The binder covered a stretch of β-strands and neighboring loops on a bacterial VOC domain-containing protein. This surface offered hydrophobic side chains and backbone groups available for hydrogen bonding, along with a few charged residues.

Target sequence: MLGSQNIDVSRYFYSSLMDMMGAKKVADSKTFLAWSFGDEKPVLAIGTPFDGEDASYGNGTMVALAASSVEDVDKLHKKALALGGQNEGDPGVRSGGFYCAYFRDLDGNKLNFHCKP

Starting minibinder, 91 residues: FKRARIRLKIKDEPIRDVEAVVEEANRMPDGSLVLILRARVRLKSGREAVATLFVRITKEGKIKVAKIFGSREGFIDASEIKSAEVLELLN

Here is the predicted structure of the unmutated complex.
Amino acid sequence: MLGSQNIDVSRYFYSSLMDMMGAKKVADSKTFLAWSFGDEKPVLAIGTPFDGEDASYGNGTMVALAASSVEDVDKLHKKALALGGQNEGDPGVRSGGFYCAYFRDLDGNKLNFHCKP
Amino acid sequence: FKRARIRLKIKDEPIRDVEAVVEEANRMPDGSLVLILRARVRLKSGREAVATLFVRITKEGKIKVAKIFGSREGFIDASEIKSAEVLELLN
Repeated sequence: MLGSQNIDVSRYFYSSLMDMMGAKKVADSKTFLAWSFGDEKPVLAIGTPFDGEDASYGNGTMVALAASSVEDVDKLHKKALALGGQNEGDPGVRSGGFYCAYFRDLDGNKLNFHCKP
Repeated sequence: FKRARIRLKIKDEPIRDVEAVVEEANRMPDGSLVLILRARVRLKSGREAVATLFVRITKEGKIKVAKIFGSREGFIDASEIKSAEVLELLN
């Protein structure tokens, strides 16, 4: 689950990206958001910090979102940056053969969009 | 609901039944109920970690469990949860 300091800001940022990915919103409250990518797939969930717990993330933690094509990876990455995301790696083929693009959201969570070319 | 009993299989761990706390609960416009469950687990190493699950109860009463993308330090990553089943939902 990703952390958010302002759920309204996160709602704006992720709603556009999730619409482009065809994800279905399955939770929307003052404290958390969630999108489904289909049966038996992990849910993307975003929430405010938990009571009594650190909201920090480890350096190796990254959310990897599967896109349908190279074109979609490019469009999603460009949109994420246009929404105020921070570029963490331009679209391109990485070791292992996946086409990947990396960004951080407005709370510093690290994500990528990827596909098999 | 405020708590749940869940059955977890975590990579390299024995199957276990644990109590979870409902951290978030939302009723959706389609009549379904969405829950975020958190369970504290003691691993074989003796370290404590947290498992987080997404549970949807459809308006027809079907319970669907999903893993949640990403993890924070001290949390069990979704890729390490091999299976999860809700045994009982509790007030």

At the start, the binder's strands lay against target Val26, Ala27 and Phe32, while its loop at positions 68–71 reached target Met1, Val43 and their neighbors. Each round mutated the current lead, the best design up to that point. All structures and outcomes here were computed, with no assay behind them.

## Round 1: positions 25 and 52

Ala25Gln with Thr52Glu came out far ahead in the prediction and became the current lead. Glu52, on strand 4, settled against target Met1, where threonine had made no lasting contact. Gln25 gave up alanine's faint contact with target Phe32, and hydrogen bonds to target Ser29 and Thr31 disappeared. The Met1 contact may explain the gain, but neither mutation was tested alone.

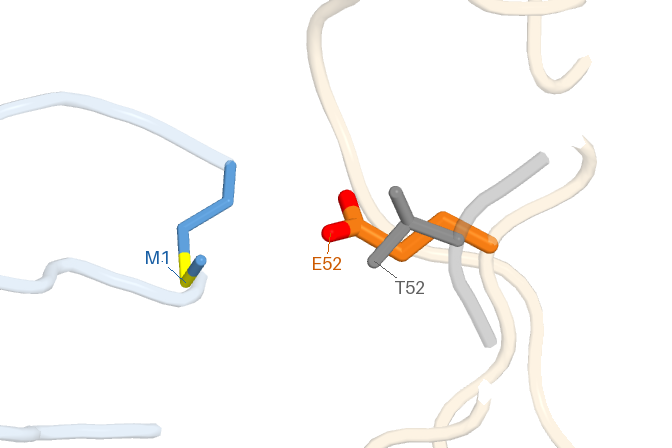
Thr52Glu beside target Met1, with the old side chain gray, the new one orange and the target blue. In every panel, a dashed line is a polar contact in that particular model; the description keeps to bonds found in a majority of the models.

## Round 2: positions 69 and 73

Phe69Pro and Glu73Ala fell far behind, and the binder could not be placed reliably. Phe69 had nestled among target Phe37, Pro42, Val43, Leu44, Val63 and Leu65, with backbone hydrogen bonds to Met1 and Val43. Glu73 had only grazed target Asn59. Proline is smaller and lacks a backbone NH, making it the likelier cause.

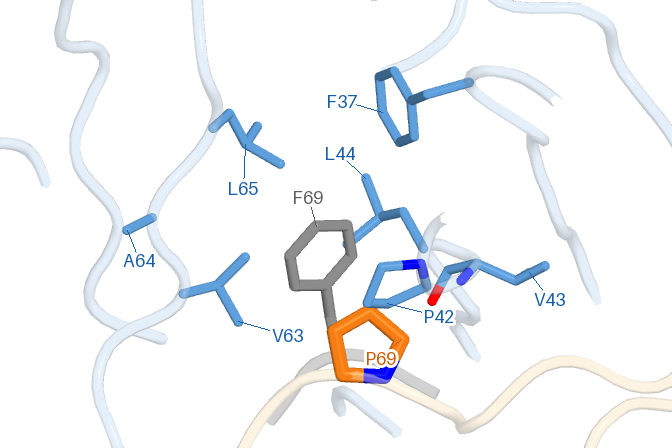
Phe69Pro overlaid on the earlier pose, near target Phe37, Val43 and Leu44.

## Round 3: positions 52 and 54

Glu52Thr plus Phe54Leu also landed far behind, leaving the complex uncertain. On strand 4, Glu52 had touched target Met1, and Phe54 had covered target Val26 and Val43. Shortening both side chains probably left gaps, though their effects could not be separated.

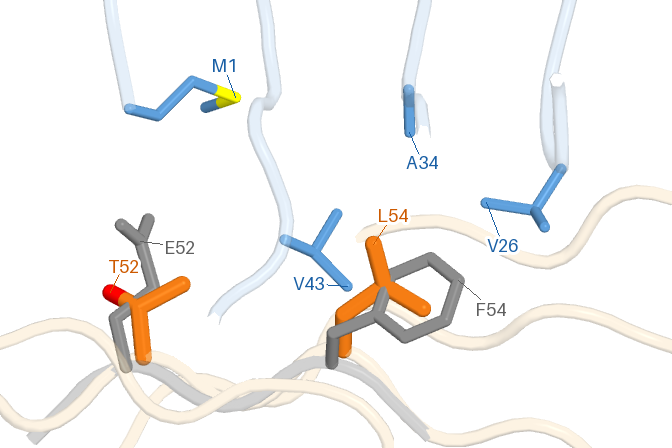
Phe54Leu and Glu52Thr overlaid on the earlier pose, with target Met1, Val26, Ala34 and Val43.

## Round 4: position 66

Ala66Ser came out about level with the current lead and was not kept. Alanine, on strand 5, had brushed target Lys41 and Val43, and serine still brushed Val43. This marginal site seemed to accept either small residue, and added contacts from binder Phe54 and Arg72 brought no clear benefit.

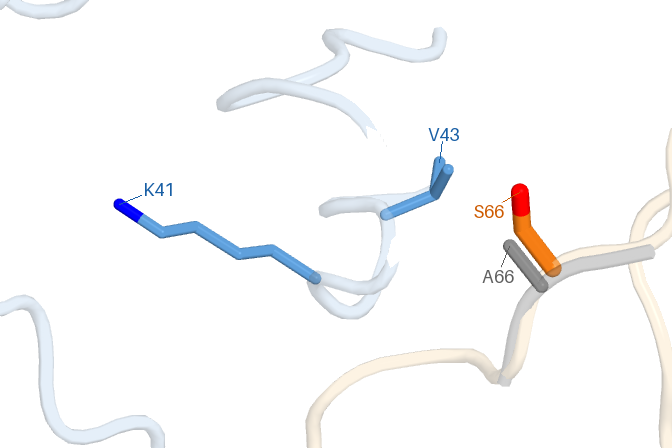
Ala66Ser beside target Lys41 and Val43.

## Round 5: positions 54 and 70

Phe54Trp and Gly70His put the design far behind, without a dependable binding arrangement. Phe54 had rested on target Val26 and Val43, while loop residue Gly70 had skimmed target Met1 and Val63. Both replacements added bulk, so crowding at either site was plausible.

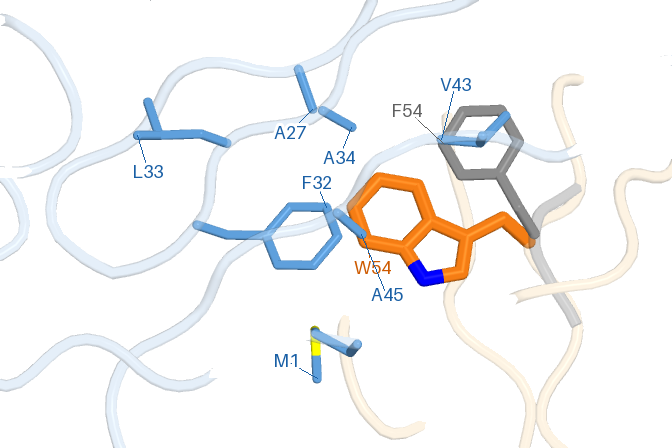
Phe54Trp overlaid on the earlier pose, near target Phe32, Ala34 and Val43.

## Round 6: positions 67 and 69

Lys67Pro with Phe69Leu moved far ahead in the prediction, and both were carried forward. Pro67, on strand 5, kept the backbone hydrogen bond to target Val43 and added packing against target Pro42. Leu69 held most of phenylalanine's hydrophobic contacts, though it lost target Leu65 and the backbone bond to Met1.

Binder Phe54 also spread onto target Ala27, Phe32 and Ala34, while binder Lys64 lost its salt bridge to target Asp39. A stiffer backbone and a smaller side chain may together have seated the binder better.

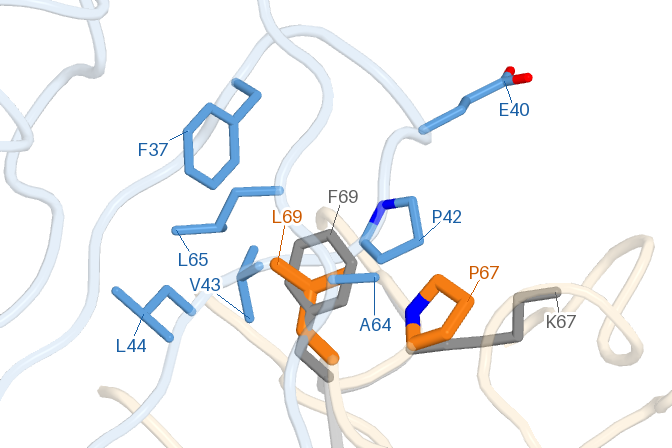
Phe69Leu and Lys67Pro with target Phe37, Pro42, Val43 and Leu44.

## Round 7: positions 34 and 69

Val34Lys and Leu69Phe finished far behind, with no trustworthy placement. Val34, on strand 3, had lain against target Ala27 and Phe32, a nonpolar setting that would likely disfavor lysine's charge. Phenylalanine had fitted at position 69 before, which cast more suspicion on lysine, although losing leucine may have mattered too.

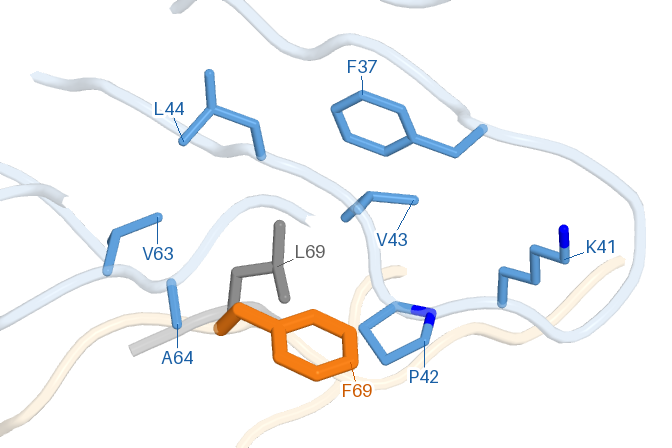
Leu69Phe overlaid on the earlier pose, near target Phe37, Leu44 and Val63.

## Round 8: positions 56 and 72

Arg56Ile with Arg72Lys came out behind. Position 56, on strand 4, only grazed target Val26 with either residue. In the loop, Arg72 had hydrogen-bonded to the backbone of target Asn59 and leaned on Thr61, whereas lysine formed a salt bridge with target Glu53. The new charge pair apparently did not offset the losses, which included binder Ser71's backbone bond to target Met62.

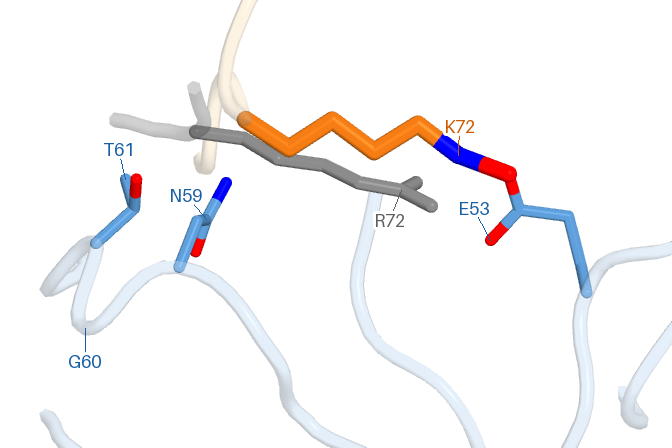
Arg72Lys with target Glu53, Asn59 and Thr61.

## Round 9: position 68

Ile68Arg alone sent the design far behind. Isoleucine had packed against target Met1 from the binder's loop, and with arginine no reliable complex emerged. A long, charged side chain probably made a poor partner for that nonpolar surface.

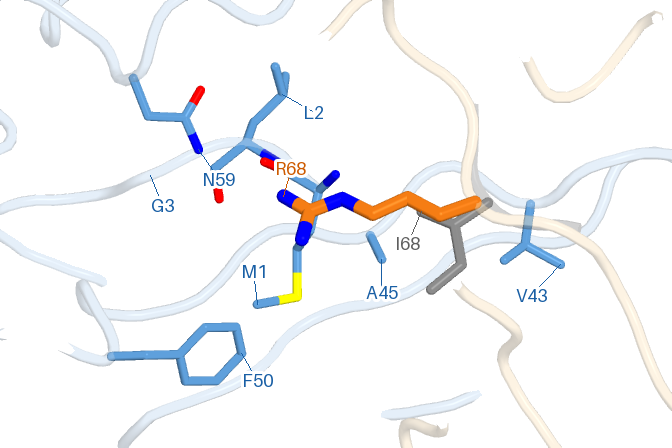
Ile68Arg overlaid on the earlier pose, near target Met1, Val43 and Ala45.

## Round 10: positions 34 and 68

Val34Met and Ile68Ser trailed by a wide margin, and the binder's position became uncertain. Val34 had met target Ala27 and Phe32, and Ile68 had met target Met1. Serine offered little nonpolar surface and methionine needed more room than valine, so either could have spoiled the fit.

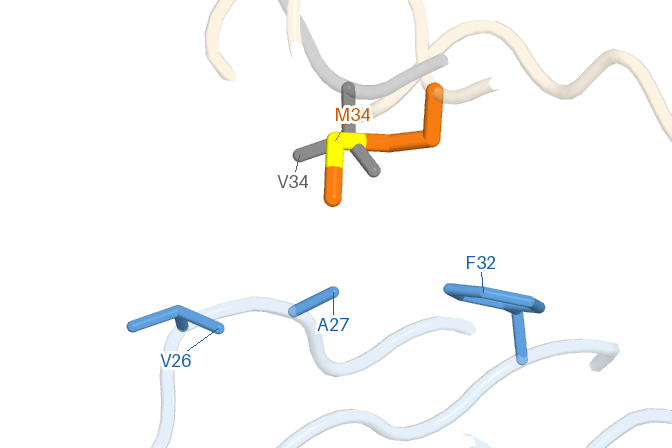
Val34Met with target Val26, Ala27 and Phe32.

## Round 11: positions 36 and 67

The prediction placed Ile36Phe with Pro67Ile far behind. On strand 3, Phe36 reached target Ala27 and Ala34 as well as isoleucine's partner, Phe32. Ile67 preserved proline's contacts with target Pro42 and Val43. Elsewhere, binder Glu52 and Ser71 lost hydrogen bonds while others formed, so the contacts did not clearly explain the drop.

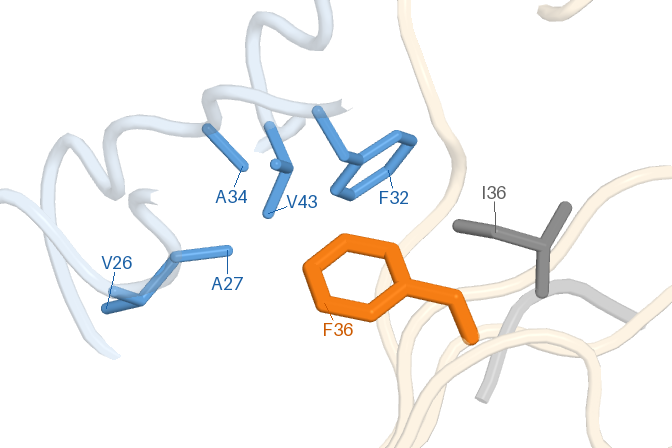
Ile36Phe with target Ala27, Phe32 and Ala34.

## Round 12: positions 38 and 68

Arg38Lys and Ile68Met came out far behind. Lys38, on strand 3, lost arginine's slight contact with target Phe50, while Met68 kept target Met1 and added Ala45. Those changes hardly accounted for the result, though flexible methionine may have fitted less snugly than branched isoleucine.

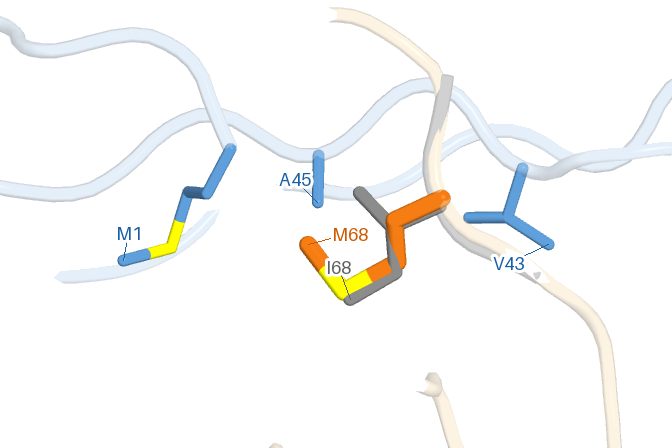
Ile68Met with target Met1, Val43 and Ala45.

## Round 13: positions 38 and 72

Paired with Arg72Met, Arg38Lys again ended far behind. The light touch on target Phe50 vanished, and Met72 merely brushed target Asn59, giving up arginine's hydrogen bond and its contact with Thr61. Methionine's side chain cannot donate that bond, which may have hurt. Still, Lys38 was shared with the previous round and could have contributed to both results.

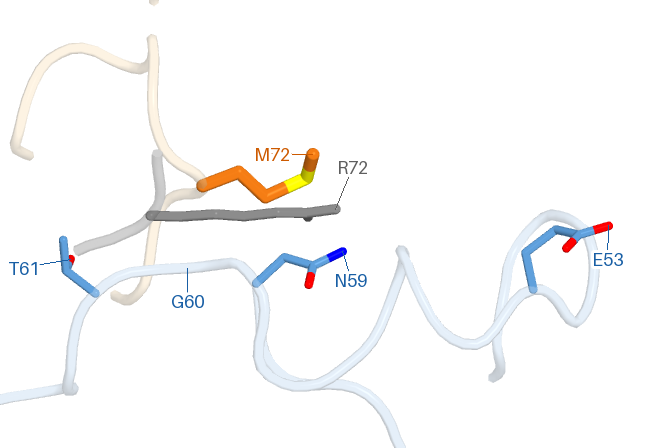
Arg72Met with target Asn59, Gly60 and Thr61.

## Round 14: positions 38 and 67

Arg38Leu with Pro67Gly dropped far behind and yielded no convincing complex. Arg38 had only skimmed target Phe50, whereas Pro67 had engaged target Pro42 and Val43. Glycine removed the ring and probably loosened the backbone there, although its effect was not isolated.

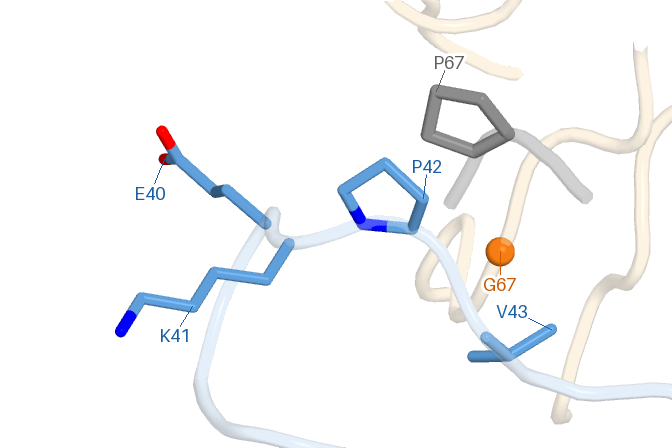
Pro67Gly overlaid on the earlier pose, near target Pro42 and Val43.

## Round 15: position 26

Asn26Ala came out ahead in the prediction and joined the current lead. Asparagine, on strand 2, had made only glancing contacts with target Ser29, Thr31 and Phe32. Alanine sat against the Phe32 ring, which seemed to suit a methyl group better than a polar amide. Binder Glu24 also gained contact with that ring as Phe54 lost it, and Glu52 packed against target Met1.

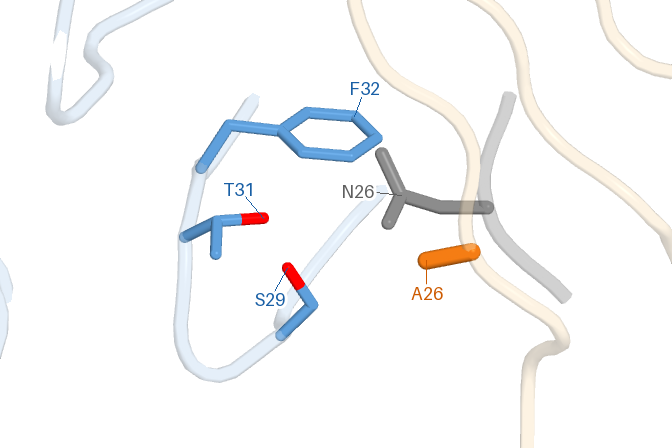
Asn26Ala with target Ser29, Thr31 and Phe32.

## Round 16: positions 67 and 68

Pro67Lys and Ile68Leu fell far behind. Lys67 kept the backbone bond to target Val43 but lost the packing against Pro42. Leu68 touched target Val43 in place of isoleucine's partners, Met1 and Ala45. Since leucine and isoleucine are the same size, branching may have mattered alongside the loss of proline.

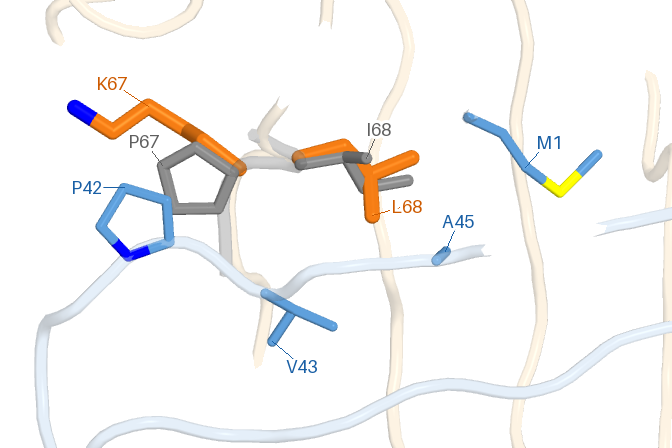
Ile68Leu and Pro67Lys with target Met1, Pro42, Val43 and Ala45.

## Round 17: positions 64 and 68

With Lys64Tyr and Ile68Glu, the design lagged far behind. In the current lead, Lys64 on strand 5 again formed a salt bridge with target Asp39, and tyrosine made no lasting contact in its place. Glu68 still lay against target Met1 and Ala45, but burying a carboxylate there was probably costly. Either change could have contributed.

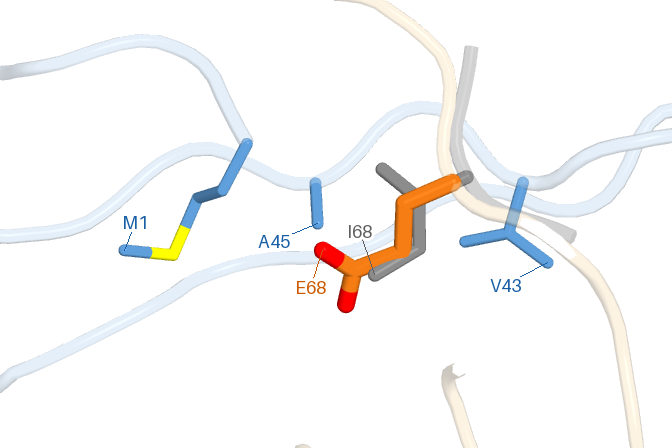
Ile68Glu with target Met1, Val43 and Ala45.

## Round 18: positions 36 and 52

Ile36Leu plus Glu52Trp finished behind. Leu36 retained isoleucine's contacts with target Met1 and Phe32. Trp52 still touched Met1 but lost glutamate's hydrogen bond to its backbone. That bond was the clearest loss, though a subtler misfit at position 36 remained possible.

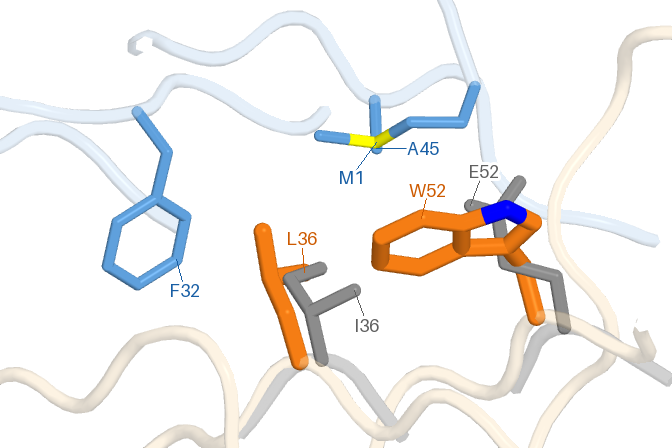
Ile36Leu and Glu52Trp with target Met1, Phe32 and Ala45.

## Round 19: position 28

Met28Arg ran roughly even with the current lead and was not adopted. Methionine, on strand 2, had rested against target Ala27 and Asp28. Arginine instead lay along target Val26 and hydrogen-bonded to its backbone, apparently a fair exchange.

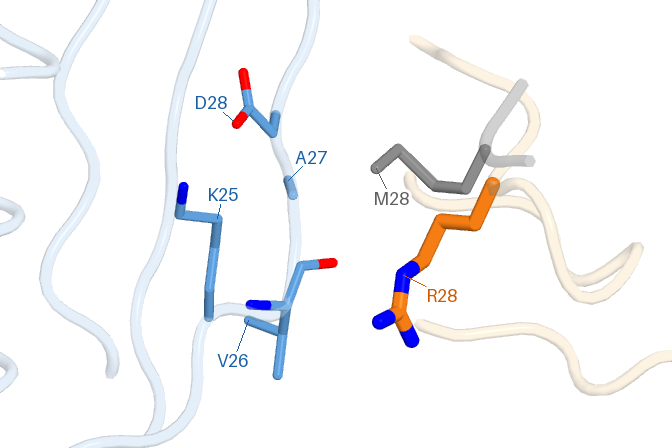
Met28Arg with target Val26, Ala27 and Asp28.

## The resulting design

The overall best was the design from round 15, which carried Ala25Gln, Asn26Ala, Thr52Glu, Lys67Pro and Phe69Leu. It came out far ahead of the start in the prediction, with a confidently modelled interface.

Final sequence: FKRARIRLKIKDEPIRDVEAVVEEQARMPDGSLVLILRARVRLKSGREAVAELFVRITKEGKIKVAPILGSREGFIDASEIKSAEVLELLN

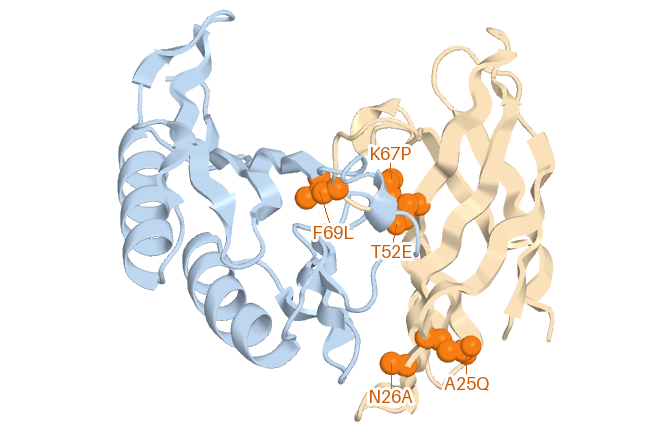
The final complex, with the target pale blue, the binder pale orange and side chains that differ from the start as orange spheres.

## What this target wants from a binder

The predictions favored a closely fitted hydrophobic segment at binder positions 67–69: proline against target Pro42, isoleucine against Met1 and Ala45, and leucine among Phe37, Leu44 and Val63. Backbone hydrogen bonds to target Val43 and Met62 secured this stretch and the adjoining loop. Every variant that replaced Ile68 fell far behind, though only arginine was tested alone.

Across the binder's strands, the preferred design used Ala26, Val34 and Ile36 around target Phe32, with Phe54 covering target Val26, Ala27, Ala34 and Val43. Charged side chains completed the interface, with Glu52 at target Met1, Lys64 at Asp39 and Arg72 at Thr61. Positions 28 and 66 each tolerated the one alternative tried.

The predictions argued against charge at binder positions 34 and 68, resizing Phe54, proline at 69, and giving up Pro67, Glu52, Arg38 or Arg72. Most of those cautions rested on paired mutations. Several variants gained contacts and still fell behind, suggesting that side-chain shape and chemistry mattered more than simply touching more of the target.